A binder at this site on ClpS, the bacterial ATP-dependent Clp protease adaptor protein, faced two kinds of chemistry: helices bearing aromatic side chains among charged ones, and an adjoining polar, acidic loop. The binder here was a 119-residue nanobody.

Target sequence: MNSSLANRWTASLTTPVTKQREQGSGPDLLDAYRVVLFNDEEHTFEEVIEQIIKAVRCSRQKAEKHTWEVHTRGRSIVFAGAMLLCLRVSSILEEIALKTEIQTS

Starting nanobody: EVQLLESGGGEVQPGGSLRLSCAASGFTVSSAWLSWYRQAPGKQREWVSHISSTGFTDYAESVKGRFTISRDNAKNTLYLQMSSLRAEDTAVYYCARINTSRLAGEAVWGQGTLVTVKP

Co-folded model of the target and the binder:
Amino acid sequence: MNSSLANRWTASLTTPVTKQREQGSGPDLLDAYRVVLFNDEEHTFEEVIEQIIKAVRCSRQKAEKHTWEVHTRGRSIVFAGAMLLCLRVSSILEEIALKTEIQTS
Amino acid sequence: EVQLLESGGGEVQPGGSLRLSCAASGFTVSSAWLSWYRQAPGKQREWVSHISSTGFTDYAESVKGRFTISRDNAKNTLYLQMSSLRAEDTAVYYCARINTSRLAGEAVWGQGTLVTVKP
């Protein structure tokens, strides 16, 4: 039981790229981190929607869904991916002083 | 002054249909974020559906495919078309205008209209 985590790390390091879609399914490659956007009293819905589109490059409908989630639940997971990508998304969101956090998935 | 007045509630049999109306005054429905909520006896108010200022709609999973939100700009009225009604849909239904000038903006609520689905 305690060896399963160590074995996964070791196997990941020694396994060649075999088109197993490792980038889409592996926690260390695509889903290890997530960007959380938090509510605030400083921004309009439209400002938030536009910034989510800029940062995440998602559809307006998806950005509206995220904005609604922040409004109703206090937060929304707006992006999930590798740390470098999450840092870029968070940086763009914070260009207008939105509150974000990068969390492990 | 923003005001919302719901109507169209009533008693209906399982599988039946109702259309709720929300007459708005003090703002234009065509440019607003509008939502329906409901509150069943002994439960907290829960979100049912919304229509955004650009016309995108979304629904709670429990009503998806059975309820349709729409608006009539000429009558300045929001609608909720409900079909395939079930006992668990029994609730007071409220419309709300969302203050989108702030992300944490508060809603203005109507007084509600009662929908009862008889077993």
């Amino acid at each position: 039981m305690n060896s399963s985590l160590a074995n996964r790390w070791t196997a990941s390091l020694t396994t060649p790229v075999t088109k197993q879609r490792e980038q889409g399914s592996g926690p260390d490659l695509l889903d290890a981190y997530r960007v959380v956007l938090f509510n605030d009293e400083e921004h309009t819905f439209e400002e938030v929607i536009e910034q989510i589109i800029k940062a995440v490059r998602c559809s307006r409908q998806k950005a509206e869904k995220h904005t609604w989630e922040v409004h109703t639940r206090g937060r929304s997971i707006v992006f999930a991916g590798a740390m470098l990508l999450c840092l870029r998304v968070s940086s763009i969101l914070e260009e207008i002083a939105l509150k974000t956090e990068i969390q492990t998935s | 002054e923003v005001q919302l007045l719901e109507s169209g509630g009533g008693e209906v049999q399982p599988g039946g249909s109702l259309r709720l109306s929300c007459a708005a005054s003090g703002f234009t429905v065509s440019s607003a974020w509008l939502s329906w909520y409901r509150q069943a006896p002994g439960k907290q108010r829960e979100w049912v559906s919304h229509i955004s200022s650009t016309g995108f709609t979304d629904y709670a999973e429990s009503v998806k495919g059975r309820f349709t939100i729409s608006r009539d700009n000429a009558k300045n009225t929001l609608y909720l078309q409900m079909s395939s009604l079930r006992a668990e849909d029994t609730a007071v239904y409220y419309c709300a205008r969302i203050n989108t000038s702030r992300l944490a903006g508060e809603a203005v609520w109507g007084q509600g209209t009662l929908v009862t689905v008889k077993p």

All structures were modeled, so every effect on binding should be read as a prediction, not a measurement. Numbering runs sequentially along each chain and follows no antibody scheme.

## Round 1: Arg102Ser

Arg102, in the binder's CDR3, only grazed target Glu41, His43, Thr44 and Phe45. With serine there, the predicted interaction matched that of the starting design, which remained the current lead. Ser102 hydrogen-bonded to the backbone of target Glu41, and the long, charged arginine appeared dispensable.

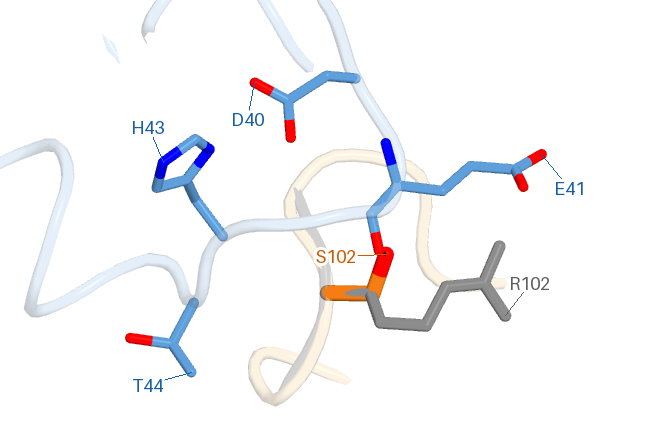
Arg102Ser, with the old side chain in gray, the new in orange, and target Asp40, Glu41, His43 and Thr44 in blue. Only one of the repeated predictions is pictured each time, with dashes for its possible hydrogen bonds; the text counts only contacts that most of the models share.

## Round 2: Trp33Phe

Trp33 in CDR1 lay against target Phe45, Glu64 and Trp68. The variant's predicted grip loosened sharply. No reliable pose emerged, but the smaller ring probably could not span those residues as the indole had.

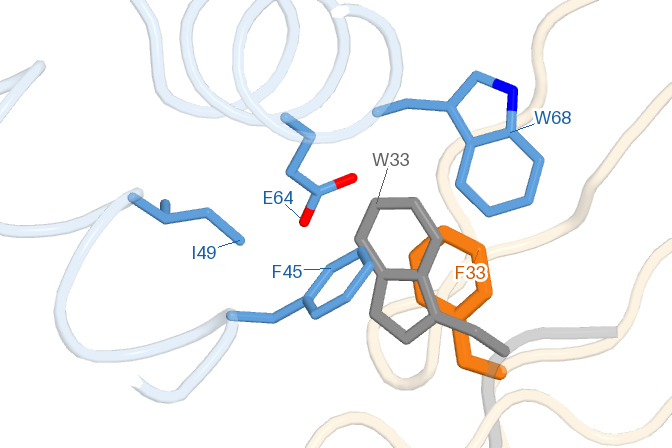
Trp33Phe with target Phe45, Ile49, Glu64 and Trp68.

## Round 3: Ser35Met + Leu103Ile

Ser35 in CDR1 brushed target Trp68. Leu103 in CDR3 nestled among target Asn39, Phe45, Val48 and Val70, its backbone hydrogen-bonded to His43 and His71. Predicted affinity worsened. Met35 pressed against Trp68, while Ile103 kept both bonds and traded Asn39 for Asp40, Thr67 and His71. Either side chain might have fitted poorly.

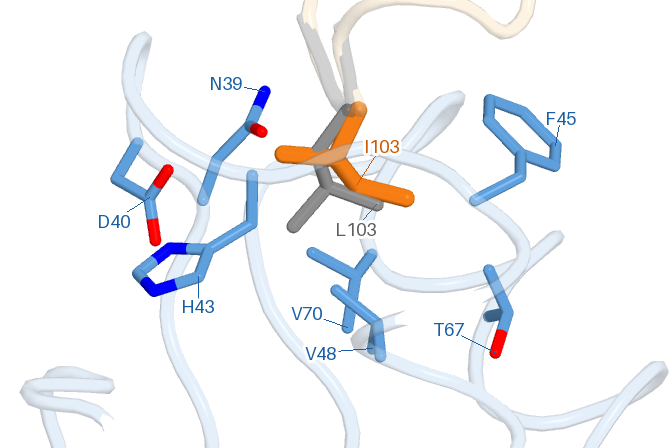
Leu103Ile with target residues including Phe45, Val48, Thr67 and Val70.

## Round 4: Ser53Asn + Arg102Ser

Ser53 in CDR2 had no lasting contact, and Arg102 skimmed the target's acidic loop. The binding outlook was computed to be positive, and the pair became part of the current lead. Asn53 lightly touched target Arg60 and Glu64, while Ser102 again bonded to Glu41. Since Arg102Ser alone had been neutral, Asn53 probably mattered, by itself or together with the serine.

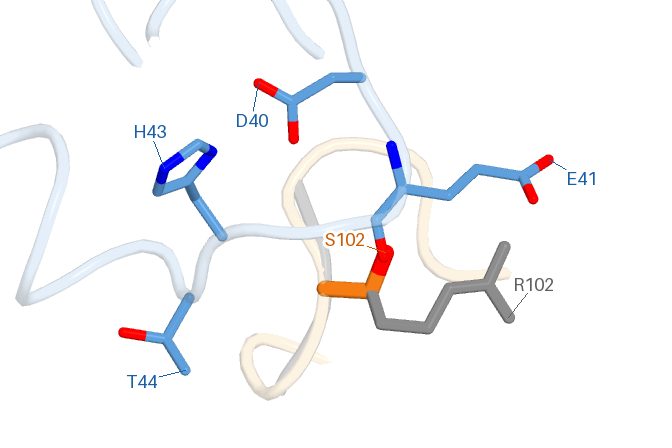
Arg102Ser with target Asp40, Glu41, His43 and Thr44.

## Round 5: Ser102Tyr + Leu103Lys

Ser102 bonded to target Glu41, and Leu103 occupied the hollow lined by target Phe45, Val48 and Val70. These mutations greatly weakened modeled binding. Tyr102 lay against target Glu41 and Glu42, but Lys103 held no stable contact, and binder Ala104 lost its backbone bond to target Asp40. A charge at this nonpolar spot plausibly dislodged CDR3.

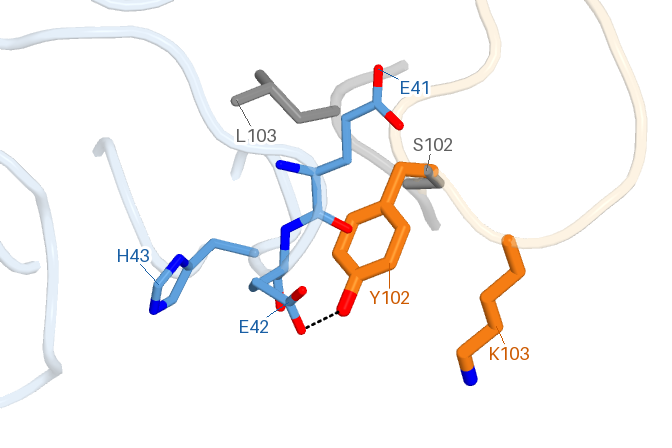
Ser102Tyr + Leu103Lys near target Glu41, Glu42 and His43, with the old binder laid onto the new pose.

## Round 6: Leu103Ile

Leu103, seated in that same hollow, was now changed alone. The predicted interaction matched that of the current lead, which kept its leucine. Ile103 preserved the backbone bonds and exchanged target Asn39 and Val70 for Asp40 and Thr67. This tolerance suggested Met35 as the liability in round 3, although the backgrounds differed.

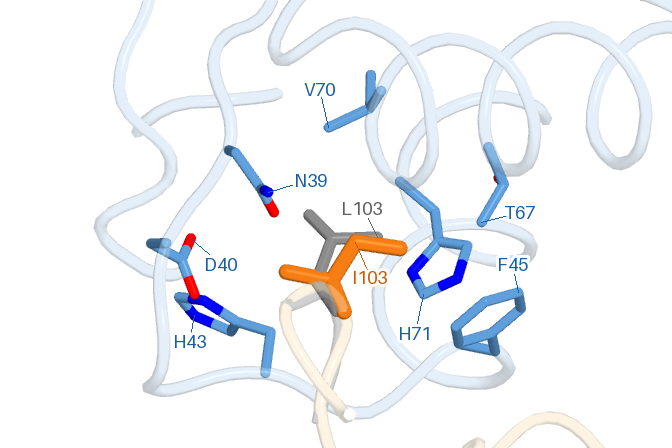
Leu103Ile with target residues including Asp40, Phe45, Thr67 and Val70.

## Round 7: Ile98Trp

Ile98 in CDR3 rested on target Trp68 and His71. The modeled grip neither tightened nor loosened, and isoleucine stayed. Trp98 met the same partners, so its extra bulk apparently bought nothing.

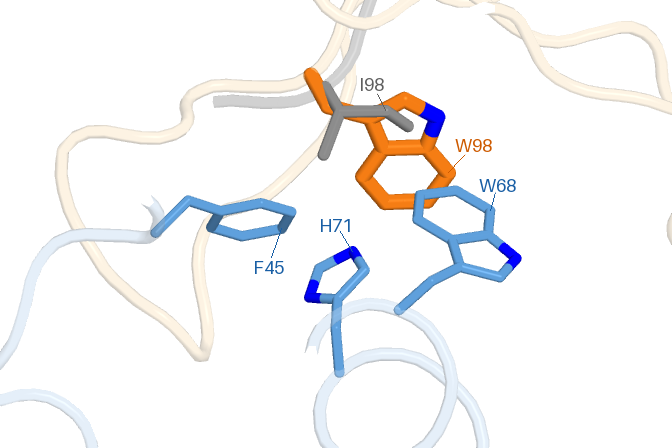
Ile98Trp with target Phe45, Trp68 and His71.

## Round 8: Phe56Trp

Phe56 in CDR2 covered target Arg60, Gln61 and Glu64. Computed affinity fell. Trp56 retained Gln61 and Glu64 but lost Arg60, suggesting that the smaller ring sat better along these long polar side chains.

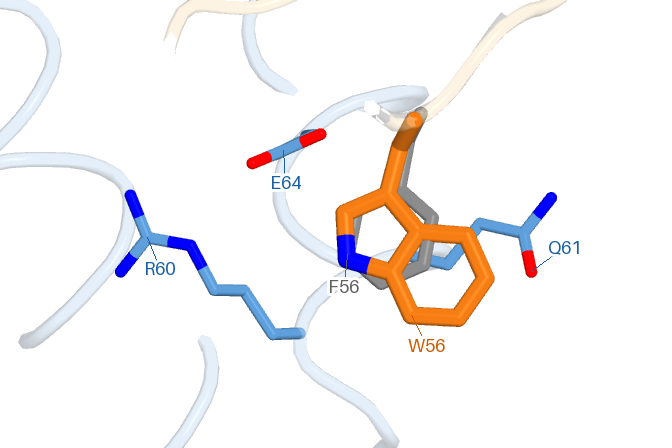
Phe56Trp with target Arg60, Gln61 and Glu64.

## Round 9: Ser35His + Asn99Arg

In the current lead, Ser35 sat against target Trp68, and Asn99 in CDR3 just reached target Phe45. The predicted binding outlook was strongly negative. Both replacements kept those contacts, but binder Ala104 lost its backbone bond to target Asp40. Either larger residue may have nudged CDR3 out of position.

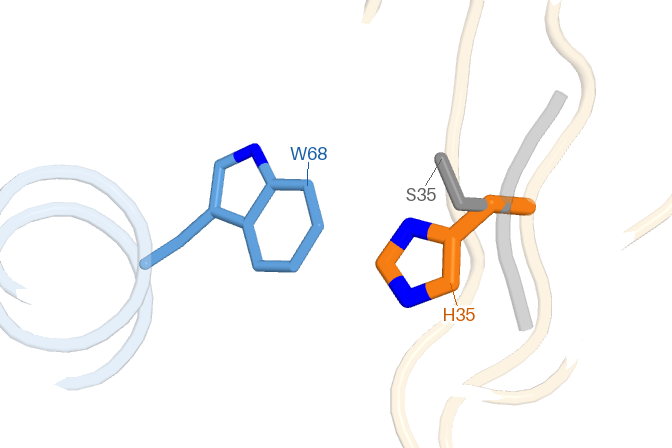
Ser35His with target Trp68.

## Round 10: Gly105Gln

Gly105 in CDR3 made glancing contact with target His71. Introducing glutamine weakened predicted binding. Gln105 gained no new partner, and binder Leu103 lost touch with target Val70. Glycine may have allowed a backbone turn that seated the leucine.

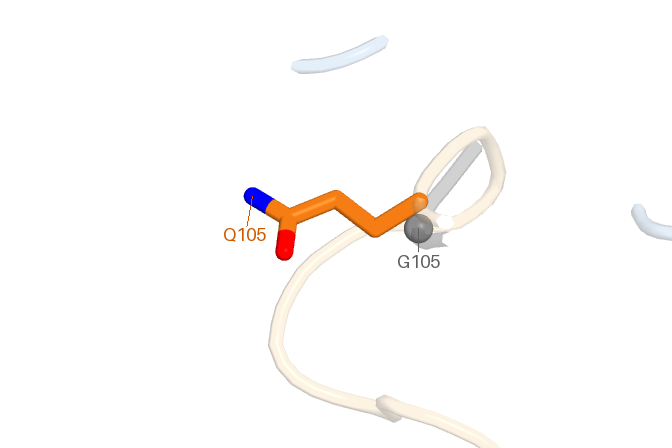
Gly105Gln, with no target residue close enough to be drawn.

## Round 11: Leu103Tyr + Gly105Asn

Leu103 filled the nonpolar hollow while Gly105 brushed target His71. Carrying both mutations, the binder formed a much weaker modeled interaction. Asn105 still brushed His71 and Tyr103 still reached the hollow, but the hydrogen bonds from binder positions 102 to 104 disappeared. The bulky ring, the loss of glycine, or both probably distorted the loop.

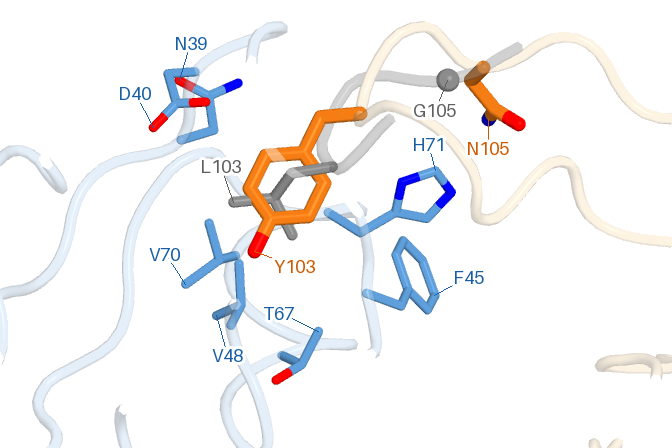
Leu103Tyr + Gly105Asn with target residues including Asp40, Phe45, Val48, Val70 and His71.

## Round 12: Glu106Gly

Glu106 in CDR3 had no persistent contact with the target. The predicted grip tightened, and this variant became the current lead. Gly106 was likewise unengaged, but the backbone of binder Ala104 gained a hydrogen bond to target Asn39. Added flexibility, or less negative charge near an acidic surface, could have helped CDR3 settle.

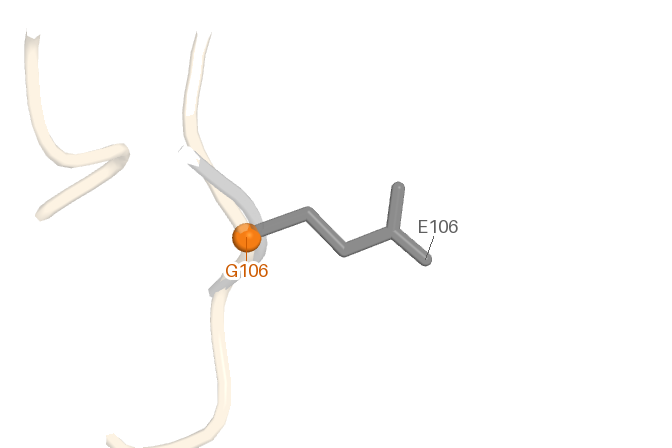
Glu106Gly, with no target residue near enough to appear.

## Round 13: Ser52Tyr + Ile98Tyr

Ser52 in CDR2 hydrogen-bonded to target Glu64, and Ile98 touched target Phe45, Trp68 and His71. Predicted affinity dropped steeply. Tyr52 lay against Glu64, Lys65 and Trp68 without that bond, while Tyr98 swapped Phe45 for Thr72. Binder Asn53 and Thr54 gained backbone bonds to Glu64, but Phe56 left target Arg60 and Glu64, and Leu103 left target Phe45. As position 98 had tolerated tryptophan, crowding at 52 seemed the likelier cause, though it was not isolated.

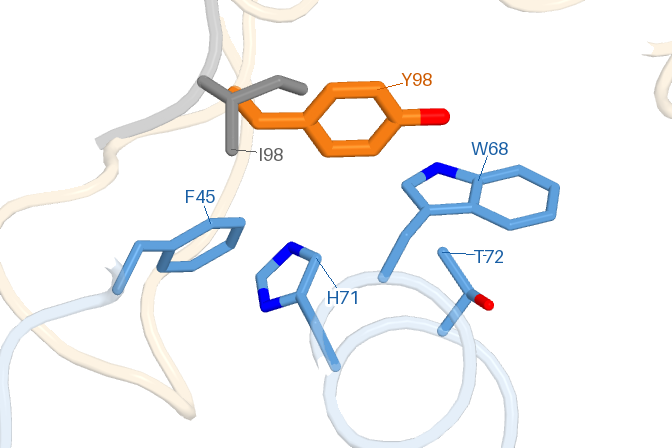
Ile98Tyr with target Phe45, Trp68, His71 and Thr72.

## Round 14: Trp33Arg + Phe56Gln

Trp33 bridged target Phe45, Glu64 and Trp68, and Phe56 lay over target Arg60, Gln61 and Glu64. The computed outlook for binding was very poor. The variant could not be placed with confidence, so its contacts were unknown. Replacing two aromatic faces with flexible polar chains presumably removed too much packing.

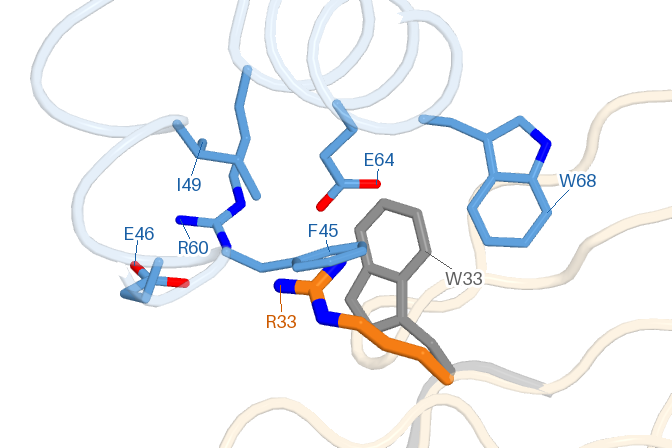
Trp33Arg laid onto the earlier design's pose, with target residues including Phe45, Glu64 and Trp68.

## Round 15: Leu103Ile

With Gly106 present, Leu103 touched target Asp40 as well as its earlier partners. Isoleucine left predicted binding essentially unchanged and was not retained. It kept all those contacts and added target Thr67, again suggesting that either aliphatic shape fitted.

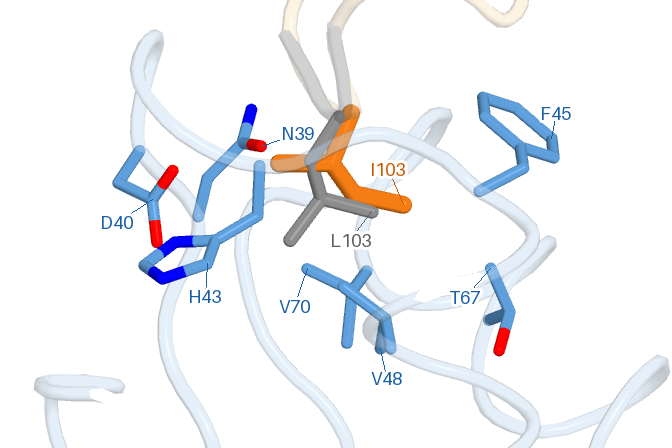
Leu103Ile with target residues including Asn39, Asp40, Phe45, Thr67 and Val70.

## Round 16: His50Tyr

His50 in CDR2 leaned on target Trp68. With tyrosine, the binder formed a stronger predicted interaction than the current lead and replaced it. Tyr50 stayed on Trp68, now joined by framework Tyr37. A fuller aromatic enclosure of the indole probably outweighed any repulsion from binder Lys64, newly close to target Lys65.

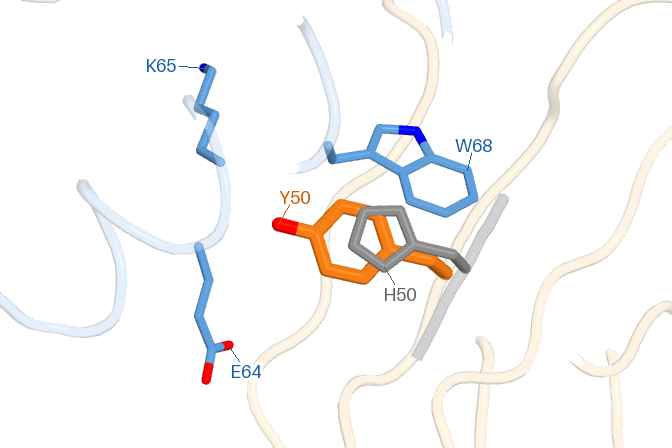
His50Tyr with target Glu64, Lys65 and Trp68.

## The resulting design

The best design carried His50Tyr + Ser53Asn + Arg102Ser + Glu106Gly. It was predicted to bind far better than the starting nanobody, with a confidently modeled interface.

Final sequence: EVQLLESGGGEVQPGGSLRLSCAASGFTVSSAWLSWYRQAPGKQREWVSYISNTGFTDYAESVKGRFTISRDNAKNTLYLQMSSLRAEDTAVYYCARINTSSLAGGAVWGQGTLVTVKP

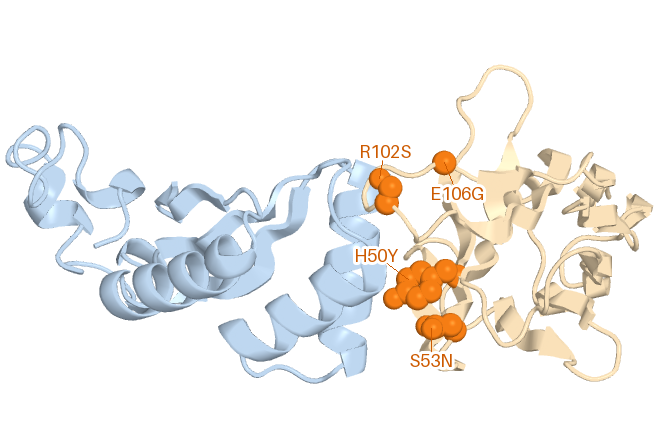
The final complex, with the target in pale blue, the binder in pale orange, and side chains that differ from the start as orange spheres.

## What this site wants

On the helices, the predictions favored aromatic packing: binder Trp33 across target Phe45 and Trp68, Tyr50 with Tyr37 and Trp47 around Trp68, and Phe56 along Arg60. Binder position 98 accepted isoleucine or tryptophan. Binder Ser52 and Thr54 supplied hydrogen bonds to target Glu64, and binder Asp58 formed a salt bridge with target Lys65.

At the acidic loop, they favored a CDR3 able to hydrogen-bond through its backbone, with leucine or isoleucine anchoring position 103 and glycines at 105 and 106. Serine at 102 helped when paired with asparagine at 53.

The models argued against shrinking Trp33, enlarging Phe56 or replacing Gly105. Bulk at binder positions 35 and 52, and a charged or aromatic residue at 103, also looked best avoided, although that evidence came only from paired mutations.